# An antibody Fv on the helical face of an Hpt domain

The surface covered by this antibody Fv belongs to an Hpt domain-containing protein from Hyphomicrobiales. It is largely helical, with hydrophobic side chains bordered by charged ones. All structures and outcomes here were computed, with a model's prediction, not an experiment, deciding each comparison.

Target: MHNNHDDENQSAEEGRTGRRFVDAPPIDMAHLTRHTLGDEGIAHEVLSLFLLEVESARKLLPECNEKELLEIAHRIKGGARAVGAFVLADIAADIEDAPQDRSLVDEFLDMAEKVELYVDAISTDRRRATG

Starting Fv: VH: QVQLQQSGPELVRPGVSVKISCKGSGHLSRYSFIHWVRQSHVKSLEWIGVIFPLGDRTNYNQRFKGKATMTVDKSSSTAYLELARLTSEDSAIYYCSRDDILSGEPPDYWGQGTTLTVSS VL: DIMLTQSPLSLPVSLGDQASISCRSSQGLLGSDGSNYLEWYLQKPGQSPKLLIYKASNRASGVPDRFSGSGSGTDFILKISRVEAEDLGVYYCFQSFQVPLTFGGGTKLEIK

Structure prediction before any mutation:
């Protein structure tokens, strides 16, 4: 039977291990704005380029071997950290640490879809705003 | 290894313009930022600005607006820095530097520098 | 503009000594990702600057582990645990937090 220590340990691990926010946006837009030096047009272009990388990864991951898996995870981790997709980056890092655990690929694919939907929604709002 | 090759030294008189080039060893990535930095004996390192090759976008240090113009020729993978109305205060070594906006860390790619001497 | 103030301006050392170089920022450099956007470069005589440390504490690829960066808020330090001859040159801090991007004035590490 577990007590309050289990809850405290769980909270500490979550706080230390991740930026996985159930309700948070898939991309930290403040980070993206800083990374693109405050240029909204470049931020949009960068997200579009990153989305192409994510879409490519989603197509390859279900059938790739371990070497390919590590290469894809490494590349996506770097790009995701750069644009502020920190949850996706954390999952990619977990894949690098445990490439045999294919459940991490499922988690990656689920988050990648959320990222794609988020970027699409931003693009739609941008088109309406610029009219 | 990515290499950035800059144009050779320039010795010019005050009041003229000069155009410095910076060529990458391959095609410019859609993900590249090209920075320009100058280094003088007096003021050390100063950031001039950045150009986003595929977006036709620039961000200049306010101190260099009207002095510096950054452009890119995408077909030759060459960035240019044009400096106008030169004075002796513009004498410096000018560097280009490239980073990849989608890498997880800043890439460390610098040109060899172009020495500009403005003599009276 | 964010001003970076380095100290000392010159740091004479003997080979094998520990060296510490300070960089003070006129404002915080903390991004929303929890990282401090401060870099360290080394410029050896006749060469371009070369990245040593990014985001205050991460060593760039190929940089020996005798180099370490630390700091938070506005105060940042680069340490060299055992100075070697190849470490001599001028060290610059640089902030990548907001435009205009800015450099510190430099610290010359030299033998004496």
């Amino acid at each position: 039977m577990h007590n309050n220590h289990d809850d405290e340990n769980q909270s500490a691990e979550e706080g230390r291990t991740g930026r996985r926010f159930v309700d948070a946006p898939p991309i930290d837009m403040a980070h993206l704005t800083r990374h693109t030096l405050g240029d909204e047009g470049i931020a949009h272009e960068v997200l579009s380029l990153f989305l192409l990388e994510v879409e490519s990864a989603r197509k390859l991951l279900p059938e790739c071997n371990e070497k390919e898996l590590l290469e894809i995870a490494h590349r996506i981790k770097g790009g995701a950290r750069a644009v502020g997709a920190f949850v996706l980056a954390d999952i990619a890092a977990d894949i690098e640490d445990a490439p045999q655990d294919r459940s991490l690929v499922d988690e990656f694919l689920d988050m990648a879809e959320k990222v794609e939907l988020y970027v699409d929604a931003i693009s739609t709002d941008r088109r309406r705003a610029t009219g | 290894q990515v290499q950035l090759q800059q144009s050779g030294p320039e010795l010019v008189r005050p009041g003229v313009s000069v155009k410095i080039s910076c060529k990458g060893s391959g095609h410019l990535s859609r993900y590249s930022f090209i920075h320009w930095v100058r280094q003088s004996h007096v003021k050390s390192l100063e950031w001039i600005g950045v150009i986003f090759p595929l977006g036709d976008r620039t961000n200049y240090n306010q101190r260099f607006k009207g002095k510096a113009t950054m452009t890119v020729d995408k077909s030759s993978s060459t960035a240019y820095l044009e400096l106008a109305r030169l004075t002796s205060e513009d004498s410096a070594i000018y560097y280009c530097s490239r980073d990849d906006i989608l890498s997880g860390e800043p890439p460390d790619y610098w040109g060899q520098g172009t020495t500009l001497t403005v003599s009276s | 503009d964010i001003m970076l103030t380095q100290s000392p301006l010159s740091l004479p050392v003997s080979l094998g000594d520990q060296a510490s170089i300070s960089c003070r920022s006129s404002q915080g450099l903390l991004g929303s990702d929890g990282s401090n956007y401060l870099e360290w470069y080394l410029q050896k005589p006749g060469q371009s600057p070369k990245l040593l440390i990014y985001k205050a504490s991460n060593r760039a690829s190929g940089v020996p582990d005798r180099f370490s960066g630390s700091g938070s808020g506005t105060d940042f330090i680069l340490k060299i645990s055992r100075v070697e001859a190849e470490d001599l040159g001028v060290y610059y801090c640089f902030q990548s937090f907001q435009v205009p991007l800015t450099f510190g004035g430099g610290t010359k590490l030299e033998i004496k």

H: and L: mark the binder's heavy and light chains, each numbered sequentially; unprefixed residues are the target's. A script chose the mutations, and each variant was built on and compared with the working design, the best so far.

## The patch around Gly79 and the Arg34 edge

The first variant combined H:p.Ser103Glu and L:p.Asp33Phe. The serine had grazed Gly78 and Ala82, while the aspartate lay against His31 and Phe86. It scored far below the starting design. No reliable pose emerged; either larger side chain may have crowded the surface.

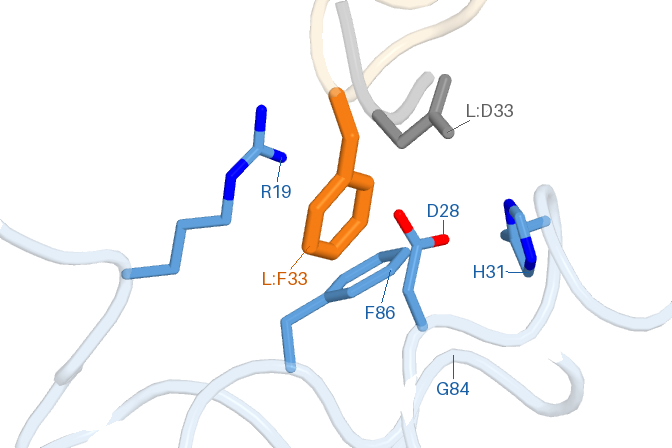
L:p.Asp33Phe laid onto the earlier pose near His31 and Phe86, with the old side chain gray, the new one orange and the target's residues blue. The close-ups each come from a single predicted structure, whose polar contacts are dashed; the text goes by what most predictions agree on, which may be fewer bonds.

Next came H:p.Leu102Ile, L:p.Tyr37Ile and L:p.Phe97Tyr. The leucine had packed against Phe50 and Gly79, sharing a backbone hydrogen bond with the latter; both aromatics touched Arg34, the tyrosine also through a hydrogen bond. The result fell far below the working design. In a shifted pose, H:Ile102 moved to Gly78 and Ala82, L:Ile37 lost the target, and L:Tyr97 stayed on Arg34. Either lost hydrogen bond, or the packing that went with it, could have mattered.

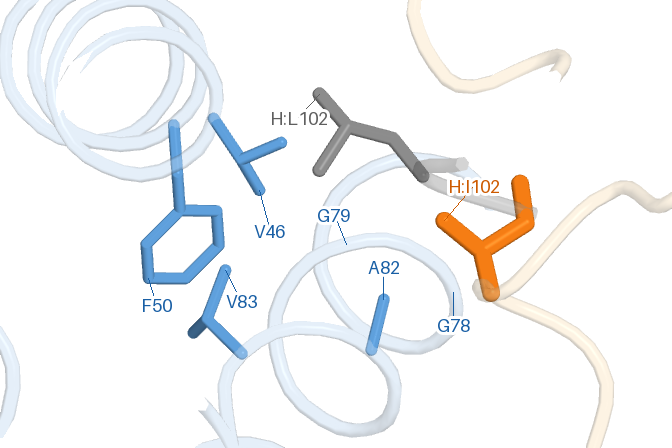
H:p.Leu102Ile with Phe50, Gly78, Gly79 and Ala82.

H:p.Leu54His and L:p.Ser96Glu replaced a leucine that brushed Glu45 and a serine whose backbone hydrogen-bonded to Arg34. This pair scored above the working design and was carried forward. As the pose adjusted, H:His54 packed on Leu49, L:Glu96 kept the backbone bond, and L:Leu101 reached Leu37. Fuller coverage of the two target leucines may have helped.

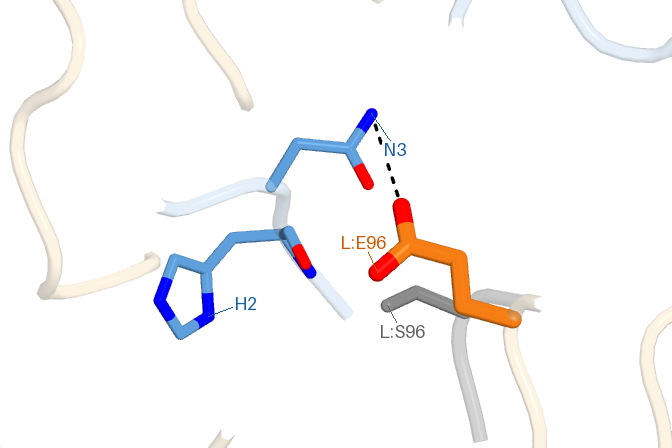
L:p.Ser96Glu with His2 and Asn3.

H:p.Asp56Gly, H:p.Gly104Gln and L:p.Gly31Glu altered positions with no persistent target contact. Scoring above its parent, the variant became the working design. Only L:Glu31 gained a partner, forming a salt bridge with Arg34. That charge pairing was a plausible contributor, but the pose also moved, bringing H:Tyr31 onto Val46, Phe50 and Gly79 and costing H:Ile101 its backbone bond to His35.

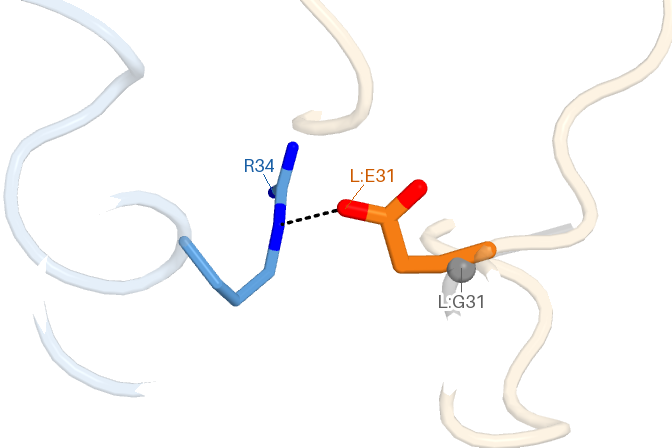
L:p.Gly31Glu beside Arg34, with the old binder laid onto the new pose.

## The ridge from Leu37 to Glu53

H:p.Phe33Ile, H:p.Gly55Ser and H:p.Ser103Gly followed. The phenylalanine had covered Thr36, Ile42 and Val46, the glycine skimmed Glu45, and the serine now had no lasting contact. The variant scored about level with the working design and was set aside. H:Ile33 lost the target, but H:Ser55 hydrogen-bonded to Glu45 and a shift brought H:Phe52 onto Ile42, perhaps compensating.

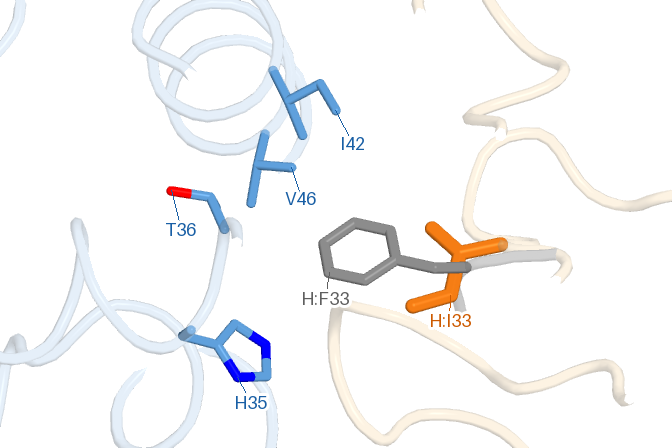
H:p.Phe33Ile with Thr36, Ile42 and Val46.

H:p.His54Leu and L:p.Glu96Ser reversed the earlier pair. The histidine had rested on Leu49; the glutamate touched Leu37 and bonded to Arg34 through its backbone. The reversal landed far below the working design. H:Leu54 still met Leu49 and L:Ser96 kept the bond, losing only Leu37. These contacts hardly explained the drop, and the two positions were never tested separately.

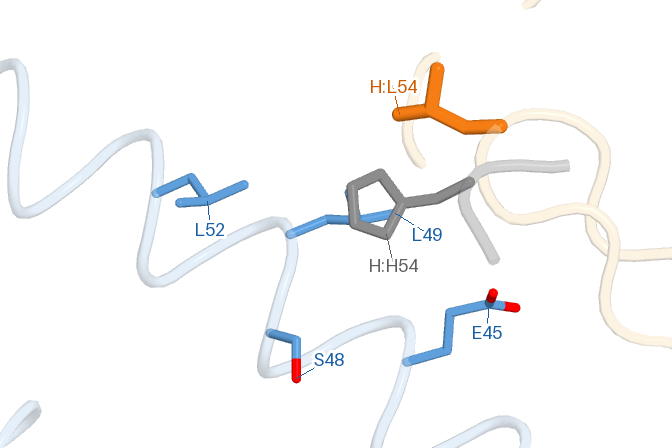
H:p.His54Leu with Glu45 and Leu49.

Another variant joined H:p.Phe33Gln, H:p.Arg57Met and H:p.Asn59His. The phenylalanine had lain on Thr36, Ile42 and Val46, the arginine ran along Gly41, Ile42 and Glu45 near the like-charged Arg126, and the asparagine hydrogen-bonded to Asp39. It scored far below the working design. The model could not place it with confidence; possibly the acidic rim missed its polar partners, or glutamine suited the hydrophobic patch poorly.

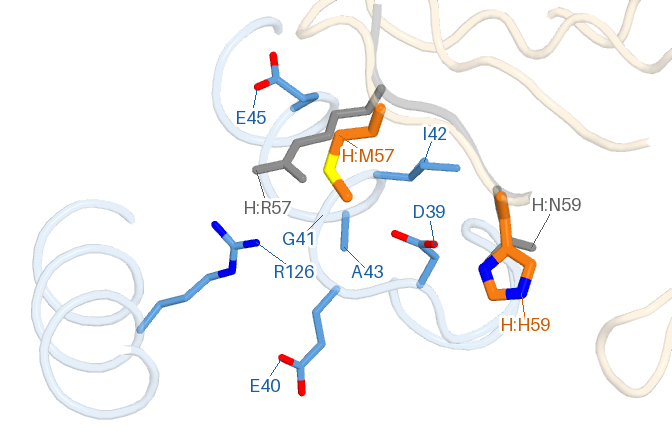
H:p.Arg57Met and H:p.Asn59His laid onto the earlier pose near Asp39, Ile42 and Glu45.

H:p.Phe33Ile returned with H:p.Thr58Ile and L:p.Phe97Pro. Besides that same phenylalanine, these replaced a threonine grazing Asp39 and Ile42 and a residue whose backbone bonded to Arg34. This combination also came in far below the working design. H:Ile33 disengaged, H:Ile58 merely brushed Asp39, and L:Pro97 packed on Arg34 and His35 without the bond. H:Tyr31 also lost its hydrogen bond to Glu53. Since H:Ile33 had been tolerated before, its companions were the likelier cause, perhaps through proline's constraint on the loop.

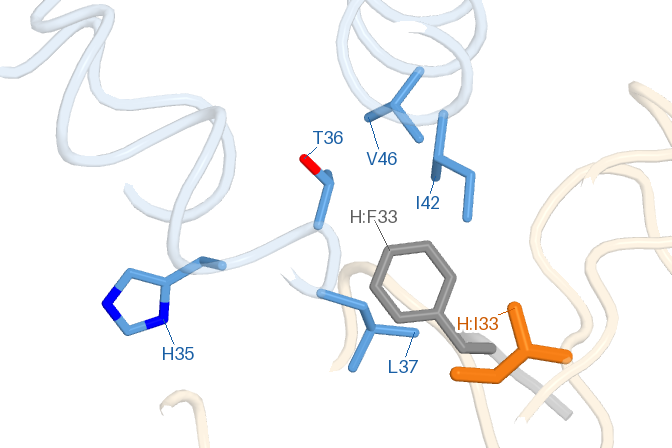
H:p.Phe33Ile with Thr36, Leu37, Ile42 and Val46.

H:p.His35Trp, H:p.Phe52Arg and L:p.Phe97Glu changed residues that had, respectively, skimmed Leu37, packed on Glu45 and Val46, and made the backbone bond to Arg34. Together they scored far below the working design. With no dependable pose, added bulk and a charge beside Val46 remained only conjectures.

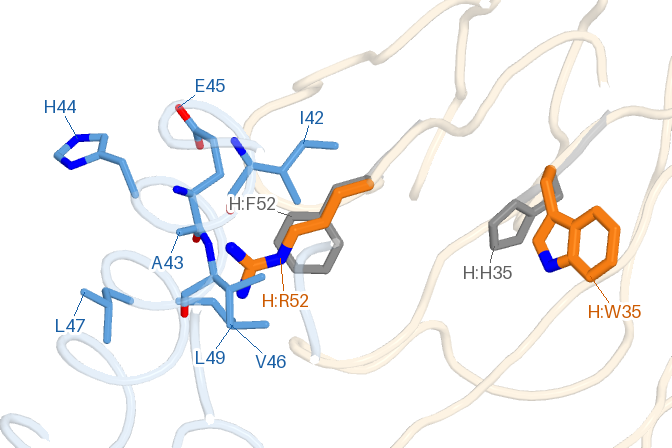
H:p.Phe52Arg and H:p.His35Trp laid onto the earlier pose near Ile42, Glu45 and Val46.

H:p.Tyr31Leu came with H:p.Gly55Lys and L:p.Tyr37Gln. H:Tyr31 had spanned Val46, Leu49, Phe50, Gly79 and Glu53, hydrogen-bonding to the last; the glycine skimmed Glu45, and L:Tyr37 lay on Arg34. The variant finished far below the working design. H:Lys55 packed on Glu45 and L:Gln37 bonded to Arg34, but H:Leu31 made no stable contact and H:Arg30 lost its salt bridge to Glu53. Leucine probably could not replace tyrosine's reach and hydroxyl.

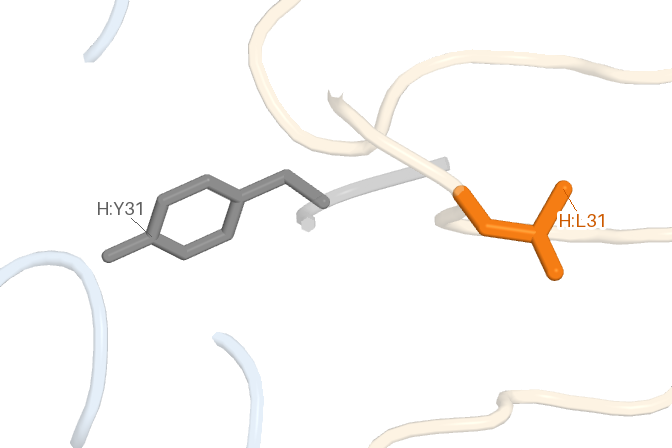
H:p.Tyr31Leu, with the old binder laid onto the new pose and no target residue near enough to draw.

H:p.Tyr31Leu was then combined with H:p.Gly55Pro and H:p.Thr58Glu, removing the same tyrosine and two residues lightly touching Glu45, Asp39 and Ile42. Again the score lay far below the working design's. No credible pose was found. The shared tyrosine loss was suggestive, though proline strain or repulsion from Asp39 could have contributed.

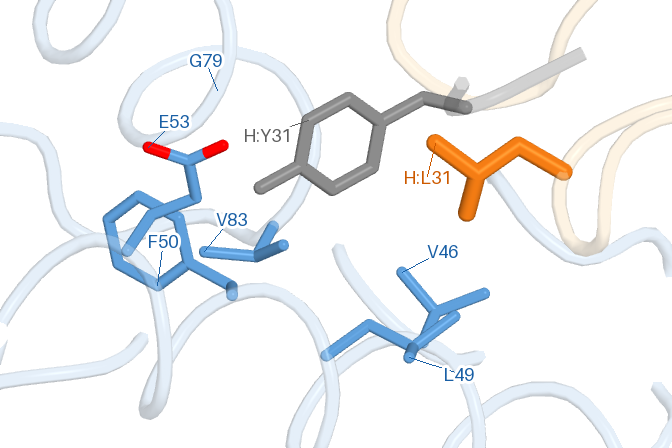
H:p.Tyr31Leu with Val46, Leu49, Phe50 and Glu53.

## The N-terminal tail and CDR-H3

H:p.Phe33Ile and H:p.Ser103Gly reappeared alongside the framework mutation L:p.Tyr54Gln. Only the phenylalanine had held steady contacts, with Thr36, Ile42 and Val46. This variant scored above the working design and replaced it. H:Ile33 grazed Leu37, H:Gly103 grazed His5 and Ala82, and L:Gln54 hydrogen-bonded to the backbone of His2. H:Phe52 gained Ile42 and Leu49, while H:Tyr31 left Val46, Phe50 and Gly79. The same heavy-chain pair had merely tied when accompanied by H:Ser55, suggesting that the glutamine helped or that serine had hindered.

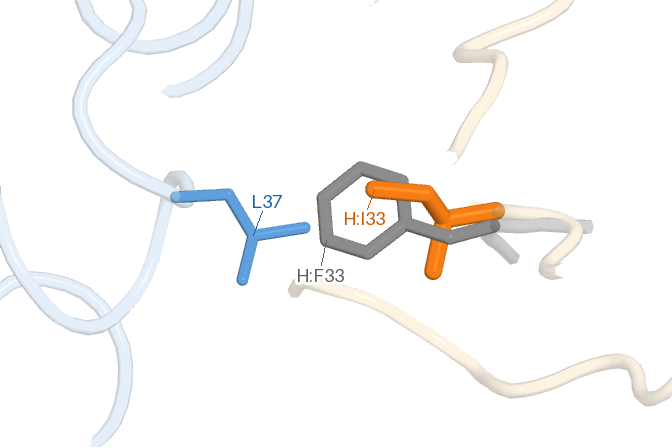
H:p.Phe33Ile near Leu37, with the old binder laid onto the new pose.

H:p.Leu102Thr, L:p.Tyr37His and L:p.Glu39Asp replaced a leucine on Leu49, Phe50 and Gly79, a tyrosine on Arg34, and a glutamate bonded to the backbone of Met1. The score dropped far below that of the working design. H:Thr102 touched only Ala82, and both new light-chain residues lost contact. Like isoleucine earlier, β-branched threonine seemed unable to reach Phe50, though L:Tyr37 was replaced both times too.

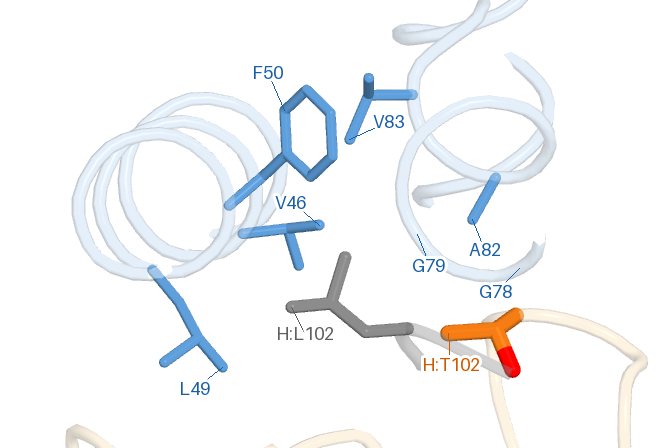
H:p.Leu102Thr with Leu49, Phe50, Gly79 and Ala82.

H:p.Asp99His and L:p.Ser35Asn changed an aspartate that packed on His2 and bonded to the backbone of Asn3, and a serine with no steady partner. The pair scored below the working design. Neither new residue engaged the target, and the shifted pose lost a salt bridge between H:Arg57 and Glu45. A loosened hold on the tail may have contributed.

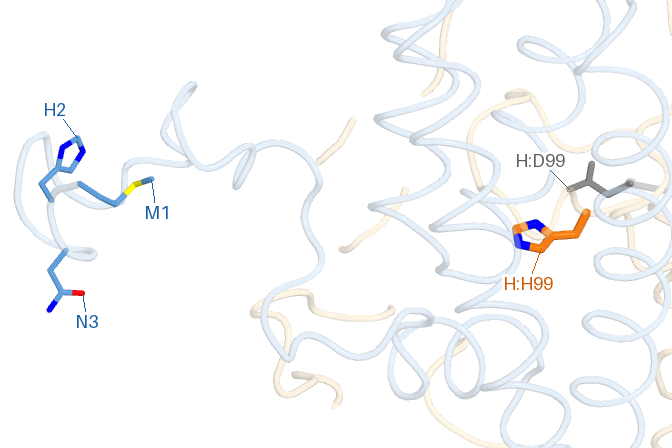
H:p.Asp99His with Met1, His2 and Asn3.

## The whole interface

The best design, the variant that introduced L:Gln54, scored far above the start and had a confidently predicted interface. It carried H:p.Phe33Ile, H:p.Leu54His, H:p.Asp56Gly, H:p.Ser103Gly, H:p.Gly104Gln, L:p.Gly31Glu, L:p.Tyr54Gln and L:p.Ser96Glu.

Final Fv: VH: QVQLQQSGPELVRPGVSVKISCKGSGHLSRYSIIHWVRQSHVKSLEWIGVIFPHGGRTNYNQRFKGKATMTVDKSSSTAYLELARLTSEDSAIYYCSRDDILGQEPPDYWGQGTTLTVSS VL: DIMLTQSPLSLPVSLGDQASISCRSSQGLLESDGSNYLEWYLQKPGQSPKLLIQKASNRASGVPDRFSGSGSGTDFILKISRVEAEDLGVYYCFQEFQVPLTFGGGTKLEIK

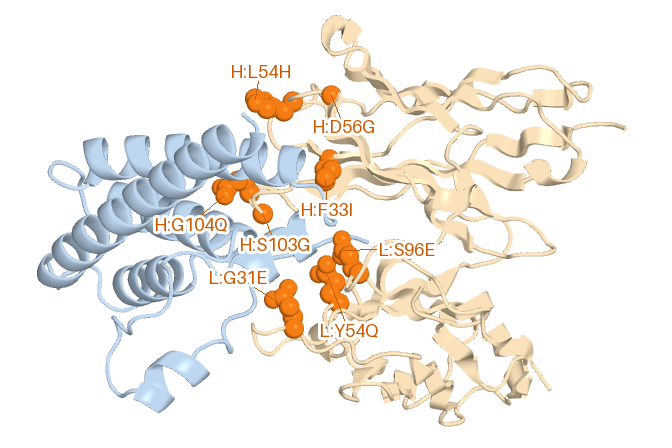
The final complex, with the target pale blue, the binder pale orange and side chains that differ from the start as orange spheres.

Although no mutation was tested alone, the predictions favored hydrophobic cover for Ile42, Val46, Leu49 and Phe50, supplied by aromatic H:Tyr31 and H:Phe52 and aliphatic H:Ile101 and H:Leu102. Around it they favored complementary polar groups: H:Arg30 and the H:Tyr31 hydroxyl at Glu53, H:Arg57 at Glu45, and L:Glu31 at Arg34, with L:Tyr37 packed alongside. H:His54 and L:Glu96 were preferred as a pair. Hydrogen bonds from H:Asp99, L:Glu39 and L:Gln54 to the tail deserved more caution, since termini are often flexible.

The predictions disfavored combinations that put leucine at H:31, β-branched residues at H:102 or a charge at H:52, or that replaced L:Tyr37 or L:Phe97. H:33, by contrast, could give up its ring for isoleucine when H:Phe52 took over the packing on Ile42.